A nanobody against a PRC-barrel domain protein from Bathyarchaeota

This site posed a problem of mixed chemistry: hydrophobic side chains lay among acidic and basic ones on a patch of strands and loops, and a binder had to cover the former without stranding the charges of the latter. The target was a PRC-barrel domain-containing protein from unclassified Candidatus Bathyarchaeota, and the binder was a nanobody. All structures and effects on binding described here came from computation, not experiment.

Target sequence: MLAGNLYDKIVYSKDMVELGKVKNFEINPDGMKVTHFILKLENDAAKQLLGKRPRLRQAKVRVKTENIENIKDAIILGQSVEELKGTIDKL

Starting nanobody: QVKLEESGGGSVQAGGSLRLSCAASGHLPDTYTMGWFRQVPGKEREGVARILSGDGKTWYADSVRDRFTISQDNAKNTVYLQMNSLKLEDTAIYYCTLTMWSTSSDDGLIYVWGQGTQVTVSS

Folding the sequences together gives this model.
């Protein structure tokens, strides 16, 4: 699968909540392995996950690639919104 | 403009079954979700089940897992909720929902809700 095919894919939580879209990737050059992708969160998800007001800034977060269950039509994470609150890194 | 048409609610004795249907009409994007929330009057809505269009991935609330099954008929843009082994606590108003991205914005979600259908489970 080409990495470019992941750009702008919609990302859903395990409980099928729309989180955001893929905007970038992080690669560990030791082994040339993608370790994270960068999500631009939609406003409601940003409020839930980060506690931010949606208008102050568009929130981008790092999500580990090991949390992915499906990448065909969309990316589905293996964690619910509640579970993600402790595992995502704000950029 | 997307609209939802719900059907299939009603009354049933505990242990019985009901099947809800929800048909979406209008212009739909390639990717969207459909599902049900339910609400007992005076309480917050809770998610029941959701399905991702096309892909068919599903999610269920723990309280209904193994008793309820969500499915889709893509040719009709219709989803079904088969509710088996119904319990008194399943009594609620069930709302069909659809969520999709706005065509005009990356972070613009559109939430569509049905009018709700009453499900009543009696002993």
């Amino acid at each position: 699968m080409l990495a470019g095919n992941l750009y702008d894919k919609i990302v859903y939580s395990k409980d099928m909540v729309e989180l955001g879209k893929v905007k970038n990737f992080e690669i560990n050059p030791d082994g040339m392995k993608v370790t994270h992708f960068i999500l631009k969160l939609e406003n409601d998800a940003a409020k839930q996950l980060l506690g931010k007001r949606p208008r102050l800034r568009q929130a981008k977060v790092r999500v580990k690639t090991e949390n992915i269950e499906n990448i065909k039509d969309a990316i589905i994470l293996g964690q619910s919104v509640e579970e993600l609150k402790g595992t995502i890194d704000k950029l | 403009q997307v609209k939802l048409e719900e059907s299939g609610g009603g009354s049933v004795q505990a242990g019985g079954s009901l099947r809800l249907s929800c048909a979406a009409s209008g212009h739909l994007p390639d990717t969207y979700t459909m599902g049900w929330f339910r609400q007992v009057p005076g309480k917050e809505r809770e998610g029941v089940a959701r399905i991702l269009s096309g892909d068919g991935k599903t999610w269920y609330a723990d309280s209904v897992r193994d008793r309820f099954t969500i499915s889709q008929d893509n040719a009709k843009n219709t989803v079904y909720l088969q509710m088996n082994s119904l319990k008194l606590e399943d009594t609620a108003i069930y709302y069909c929902t659809l969520t999709m991205w706005s065509t005009s914005s990356d972070d613009g979600l559109i939430y569509v809700w049905g009018q709700g259908t009453q499900v009543t489970v009696s002993s």

Residues are numbered sequentially along each chain, not by an antibody scheme, and every swap was in the binder. At the start, the binder's Thr31 and Thr33 in CDR1 lay against target Tyr12, while CDR2 covered target Met16 and Ile76. Binder Arg50 formed a salt bridge with target Glu18, and CDR3 reached across to target Lys21, Glu42 and Asp44. Each candidate was built on the best design so far, called the working design.

The K57L+D106E+L109P candidate was predicted to come out behind the starting design, and had no reliable pose. Binder Lys57 in CDR2 had rested on target Met16, Asn70 and Ile76. In CDR3, Leu109 had lain against target Glu18 and Glu42, and Asp106 had no steady partner. Proline may have distorted that loop, but the swaps could not be judged separately.

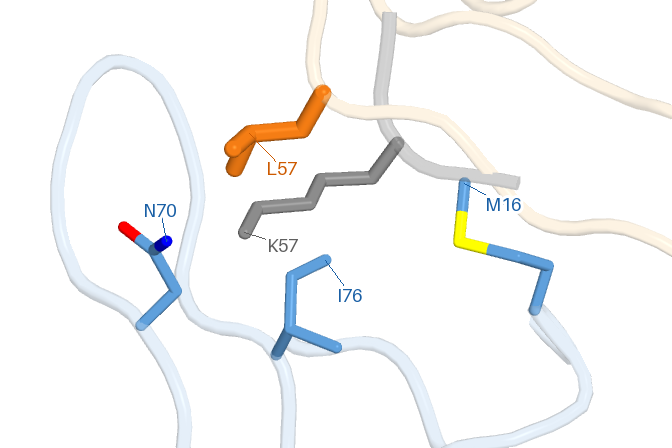
K57L near target Met16, Asn70 and Ile76, with the old side chain in gray, the new one in orange and target residues in blue. In every panel, a dashed line is a polar contact in that particular model; some don't hold up in repeat predictions, and the text doesn't count them.

For T99K, the computed consequence was a gain in binding. Binder Thr99 in CDR3 had simply touched target Glu18; lysine kept that contact and added a salt bridge, which probably explained the gain. Elsewhere, binder Lys57 paired with target Glu69, and binder Trp59 settled against target Met16. This candidate became the working design.

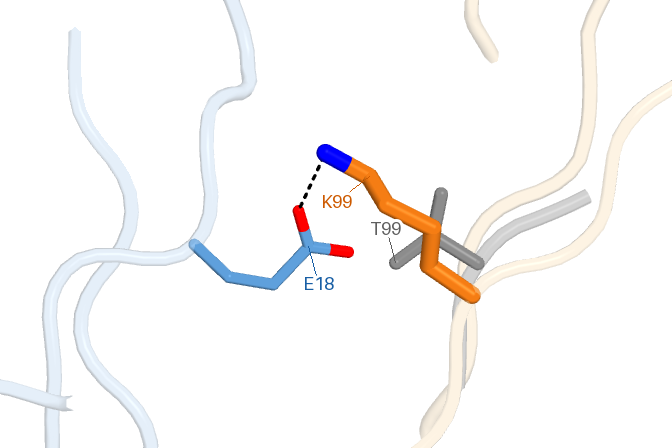
T99K beside target Glu18.

Predicted binding by P29S+D30R+W101F surpassed that of the working design. In CDR1, position 29 had no steady contact before or after, but Arg30 formed a salt bridge with target Asp73, where Asp30 had found no partner. In CDR3, Phe101 kept the tryptophan's contacts with target Ile10, Gly20, Lys21 and Glu42 and also touched Glu18. Either the charge pair or the fit of the smaller ring could have helped. All three swaps were carried forward.

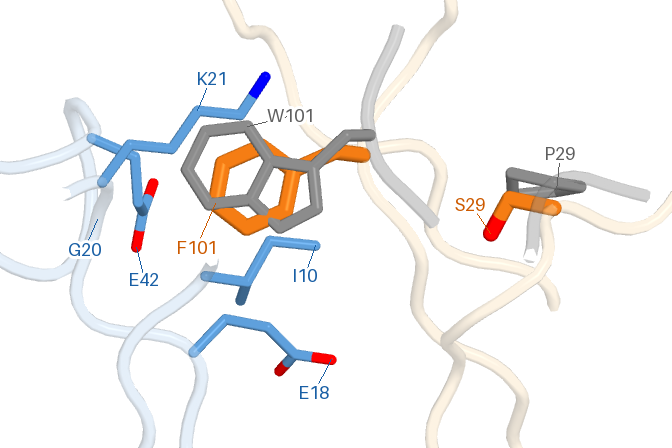
W101F and P29S, with target Ile10, Glu18, Gly20, Lys21 and Glu42.

K99P+F101V+D107N was flagged for a large predicted loss of affinity, and the model could not place it with confidence. These CDR3 swaps removed the charge that Lys99 offered target Glu18, the ring lying over target Ile10 and Gly20, and the charge through which Asp107 paired with target Lys21, Lys23 and Lys40. Any of these losses might have been enough.

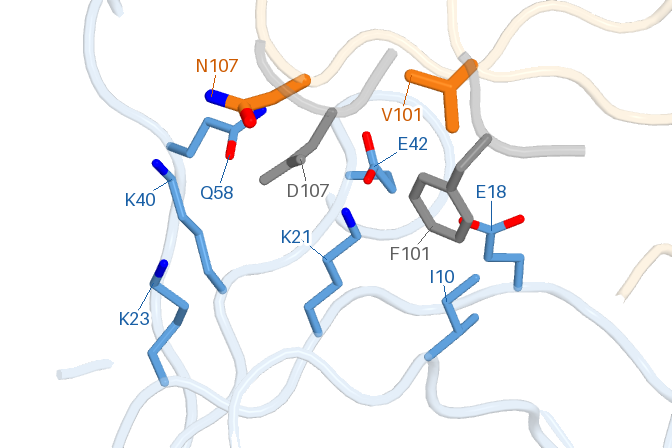
D107N and F101V, with target Ile10, Glu18, Lys21, Lys23 and Lys40.

With T31R alone, the binder's hold was expected to loosen sharply. Binder Thr31 had sat against target Ile10 and Tyr12, and the variant had no dependable pose. In this version of the binder, a long, charged side chain was apparently a poor replacement for that compact contact.

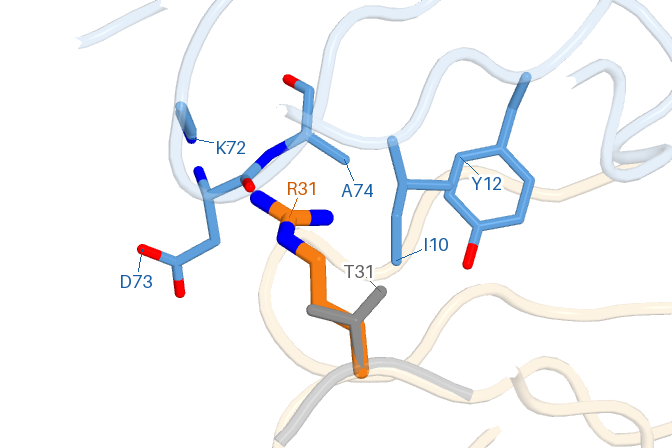
T31R laid onto the earlier design's pose, near target Ile10, Tyr12 and Asp73.

What T31K+T33D+L52R did, in the model, was greatly reduce binding, leaving no clear pose. All three original residues had touched target Tyr12. Binder Thr33 had also hydrogen-bonded to target Glu18, and Leu52 in CDR2 had reached target Ile76. The swaps plausibly crowded charges onto a hydrophobic patch while pointing an acid at Glu18.

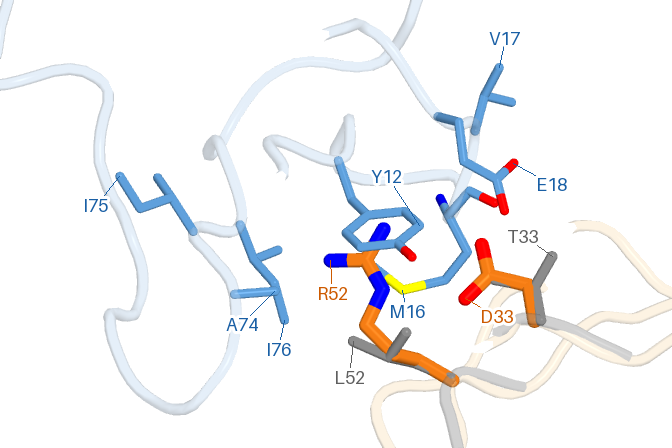
L52R and T33D laid onto the earlier design's pose, near target Tyr12, Glu18 and Ile76.

R30E was predicted to finish far behind the working design. It reversed the charge of the binder residue that had paired with target Asp73, and no trustworthy pose emerged. As a lone swap, it showed that position 30 mattered, most likely because an attraction had been replaced by a repulsion.

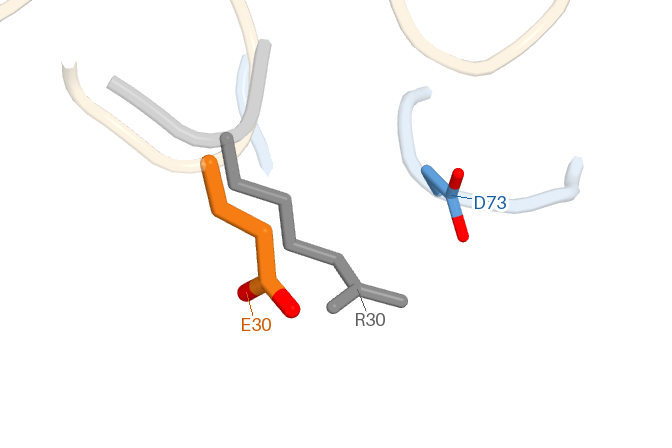
R30E beside target Asp73.

The computed result of W59R+M100Y+L109H was a large loss, with the binder's placement unresolved. Binder Trp59 in CDR2 had covered target Asp15 and Met16, Leu109 had touched target Glu18 and Glu42, and Met100 had no steady contact. Arginine might have suited Asp15 by charge, but it gave up a broad ring against Met16. The share of each swap remained unknown.

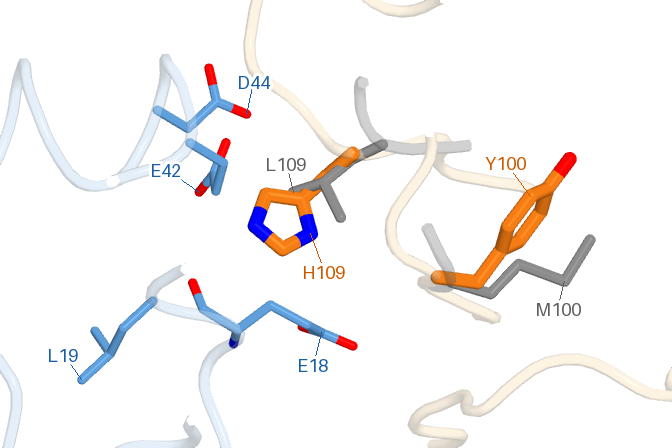
L109H and M100Y laid onto the earlier design's pose, near target Glu18, Leu19, Glu42 and Asp44.

Modelled binding by R30Y+T31V+L109I trailed the working design by a wide margin, and the pose was uncertain. Valine at 31, by target Ile10 and Tyr12, and isoleucine at 109, by target Glu18 and Glu42, were modest changes in size. Tyrosine at 30, however, could not keep the salt bridge to target Asp73. That made it a natural suspect, though the others were not cleared.

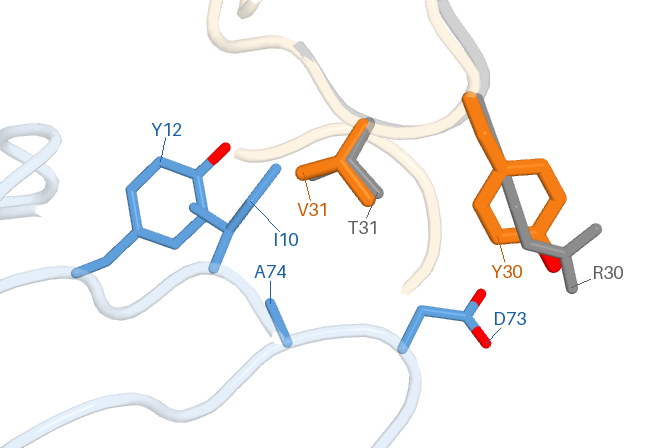
T31V and R30Y laid onto the earlier design's pose, near target Ile10, Tyr12 and Asp73.

T33L+R50K+D55S was marked as a large predicted drop in affinity and gave no convincing pose. Leucine could not reproduce the hydrogen bond from binder Thr33 to target Glu18. By this stage, binder Arg50 in CDR2 bound both the side chain and the backbone of target Asp15 and leaned on Met16, an arrangement that lysine may have struggled to copy. Binder Asp55 had only grazed target Asn70, Lys72 and Ile76.

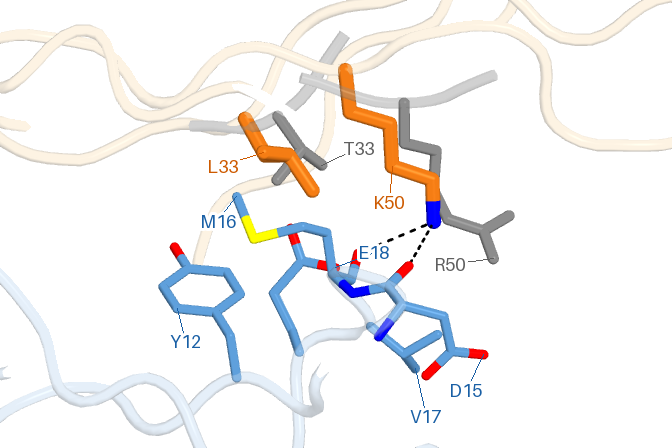
R50K and T33L, with target Tyr12, Asp15, Met16 and Glu18.

With T31R+D55L+K57Y present, the binder's hold was predicted to tighten. Binder Arg31 gave up the threonine's contacts with target Ile10 and Tyr12 for a salt bridge with Asp73. Leu55 rested on target Lys72, whose long hydrocarbon stem can suit a leucine. Tyr57 lacked the lysine's salt bridge to target Glu69, but covered Met16, Asn70 and Ile76 and hydrogen-bonded to Asn70. Elsewhere, binder Leu52 gained contact with target Met16, and binder Asp107 lost its pairing with target Lys40.

Since T31R alone had fared much worse on the same parent, its effect evidently depended on one or both CDR2 swaps. They may have steadied a pose in which the arginine could reach Asp73. The three were adopted together into the working design.

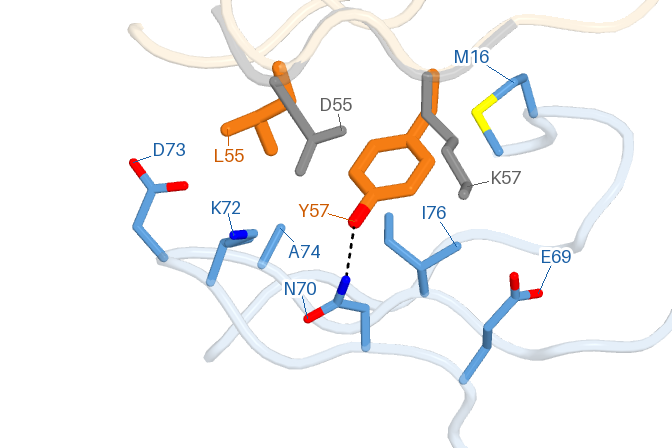
K57Y and D55L, with target Met16, Glu69, Asn70, Lys72 and Ile76.

The effect of R31L+L55W+L109K was to cut predicted binding steeply. Binder Leu31 still touched target Asp73 but could not form a salt bridge, and Trp55 spread from target Lys72 onto Asp73. Lys109 traded the leucine's contacts with target Glu18 and Glu42 for salt bridges with Glu42 and Asp44. Those new pairs did not rescue the candidate, perhaps because Asp73 had lost a charged partner and gained nonpolar neighbors.

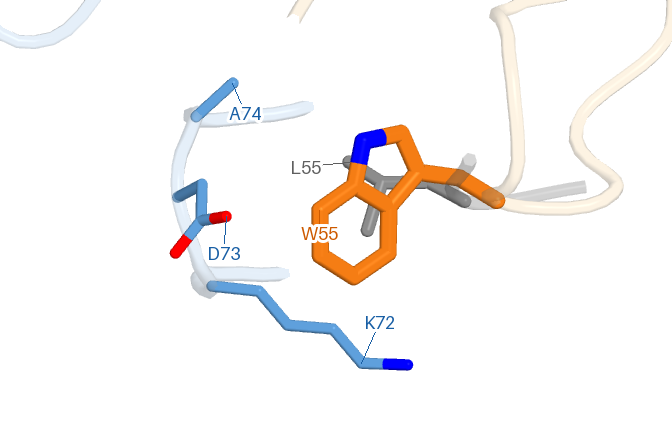
L55W beside target Lys72, Asp73 and Ala74.

R50F+L52D+D107F came out far behind the working design in the prediction, without a settled pose. The phenylalanines removed the charges that had linked binder Arg50 to target Asp15 and binder Asp107 to target Lys21. Aspartate at 52 put a charge where leucine had lain on target Tyr12 and Met16. Each swap looked chemically mismatched to its surroundings.

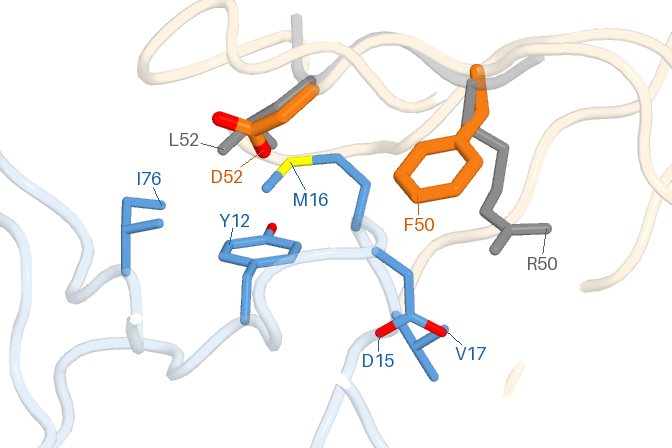
R50F and L52D laid onto the earlier design's pose, near target Tyr12, Asp15 and Met16.

For R31T+L52F+Y57V, the modelled outcome was a large loss of binding and no reliable placement. Restoring threonine at 31 removed its salt bridge to target Asp73, and valine at 57 had neither the tyrosine's reach nor its hydroxyl for target Asn70. Phenylalanine at 52 stayed hydrophobic but may have been too bulky beside target Tyr12 and Met16.

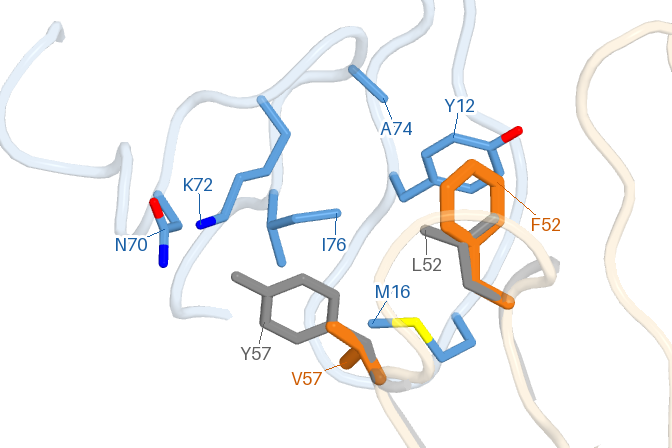
Y57V and L52F laid onto the earlier design's pose, near target Tyr12, Met16, Asn70 and Ile76.

Predicted binding by R50Q+L52R+L109E fell far short of the working design's, and its pose was undetermined. Glutamine at 50 had no charge for target Asp15, arginine at 52 brought one to target Tyr12 and Met16, and glutamate at 109 replaced a leucine next to target Glu18 and Glu42. Lost pairing, a buried charge and repulsion were all possible causes.

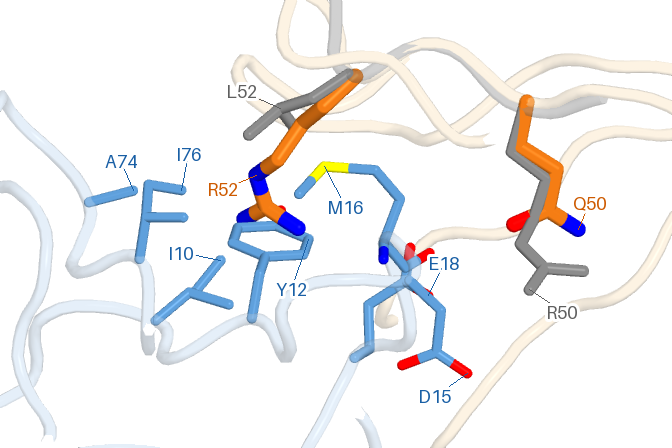
L52R and R50Q laid onto the earlier design's pose, near target Tyr12, Asp15, Met16 and Glu18.

R31H+Y57N+W59F was flagged for a predicted loss of affinity. Binder His31 touched target Asp73 without a salt bridge, while Asn57 kept target Met16 and Ile76 but lost Asn70. Phe59 covered target Asp15 and Met16 as tryptophan had. Binder Arg50 also lost its salt bridge to target Asp15, although binder Asp107 regained target Lys40. The polar contacts lost seemed to outweigh the one recovered.

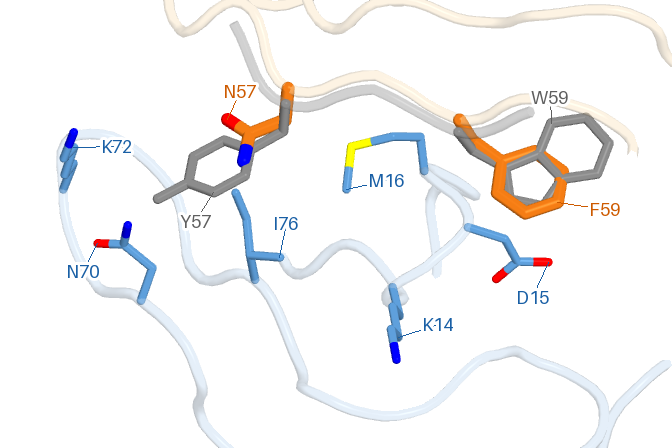
Y57N and W59F, with target Asp15, Met16, Asn70 and Ile76.

With Y57I+K99R+L109Y, the hold on the target was expected to weaken greatly, and no credible pose was found. Isoleucine at 57 could not hydrogen-bond to target Asn70. Arginine at 99 kept the positive charge facing target Glu18, but it and Tyr109 both added bulk around that residue, so crowding was another possibility.

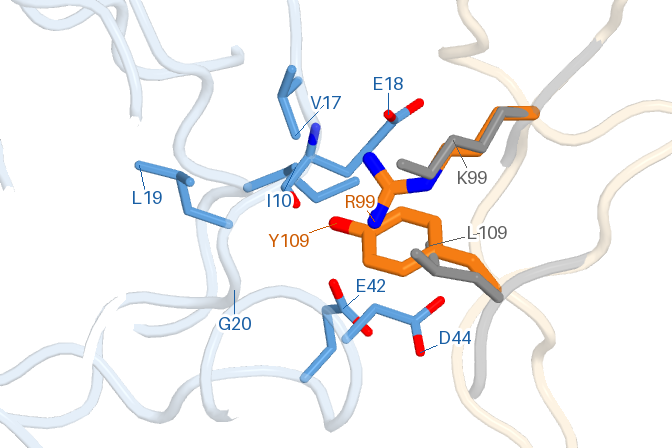
L109Y and K99R laid onto the earlier design's pose, near target Glu18, Glu42 and Asp44.

The best design overall therefore carried P29S+D30R+T31R+D55L+K57Y+T99K+W101F. It was predicted to bind far better than the starting nanobody, with moderate confidence in the modelled interface.

Final nanobody: QVKLEESGGGSVQAGGSLRLSCAASGHLSRRYTMGWFRQVPGKEREGVARILSGLGYTWYADSVRDRFTISQDNAKNTVYLQMNSLKLEDTAIYYCTLKMFSTSSDDGLIYVWGQGTQVTVSS

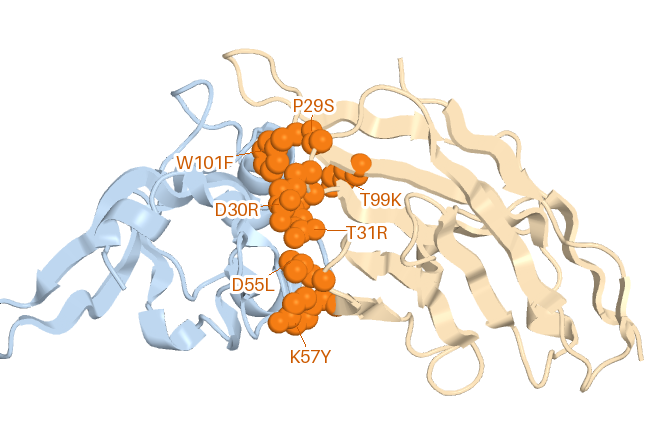
The whole final complex, with the target in pale blue, the binder in pale orange and side chains that differ from the start as orange spheres.

The predictions favored positive charges placed against particular target acids: binder Lys99 at Glu18, Arg30 and Arg31 at Asp73, and Arg50 at Asp15. Single swaps supported positions 99 and 30 most directly, while Arg31 was favored only alongside Leu55 and Tyr57. Binder Asp107 supplied the opposite charge for target Lys21, and Thr33 offered a small hydrogen-bonding side chain to Glu18.

Between those polar contacts, the preferred design used uncharged side chains: Leu52 on target Tyr12 and Met16, Leu55 on Lys72, Tyr57 across Met16 and Ile76 with a hydrogen bond to Asn70, Trp59 over Asp15 and Met16, and Phe101 over Ile10 and Gly20. Every candidate that replaced Arg50, Leu52 or Leu109 fared worse, though always with other swaps present. The predictions argued against an acid facing Asp73 and, less directly, against a charge at binder position 52 or a smaller residue in place of Tyr57. They also suggested that an added salt bridge was no guarantee of a gain when other contacts were given up for it.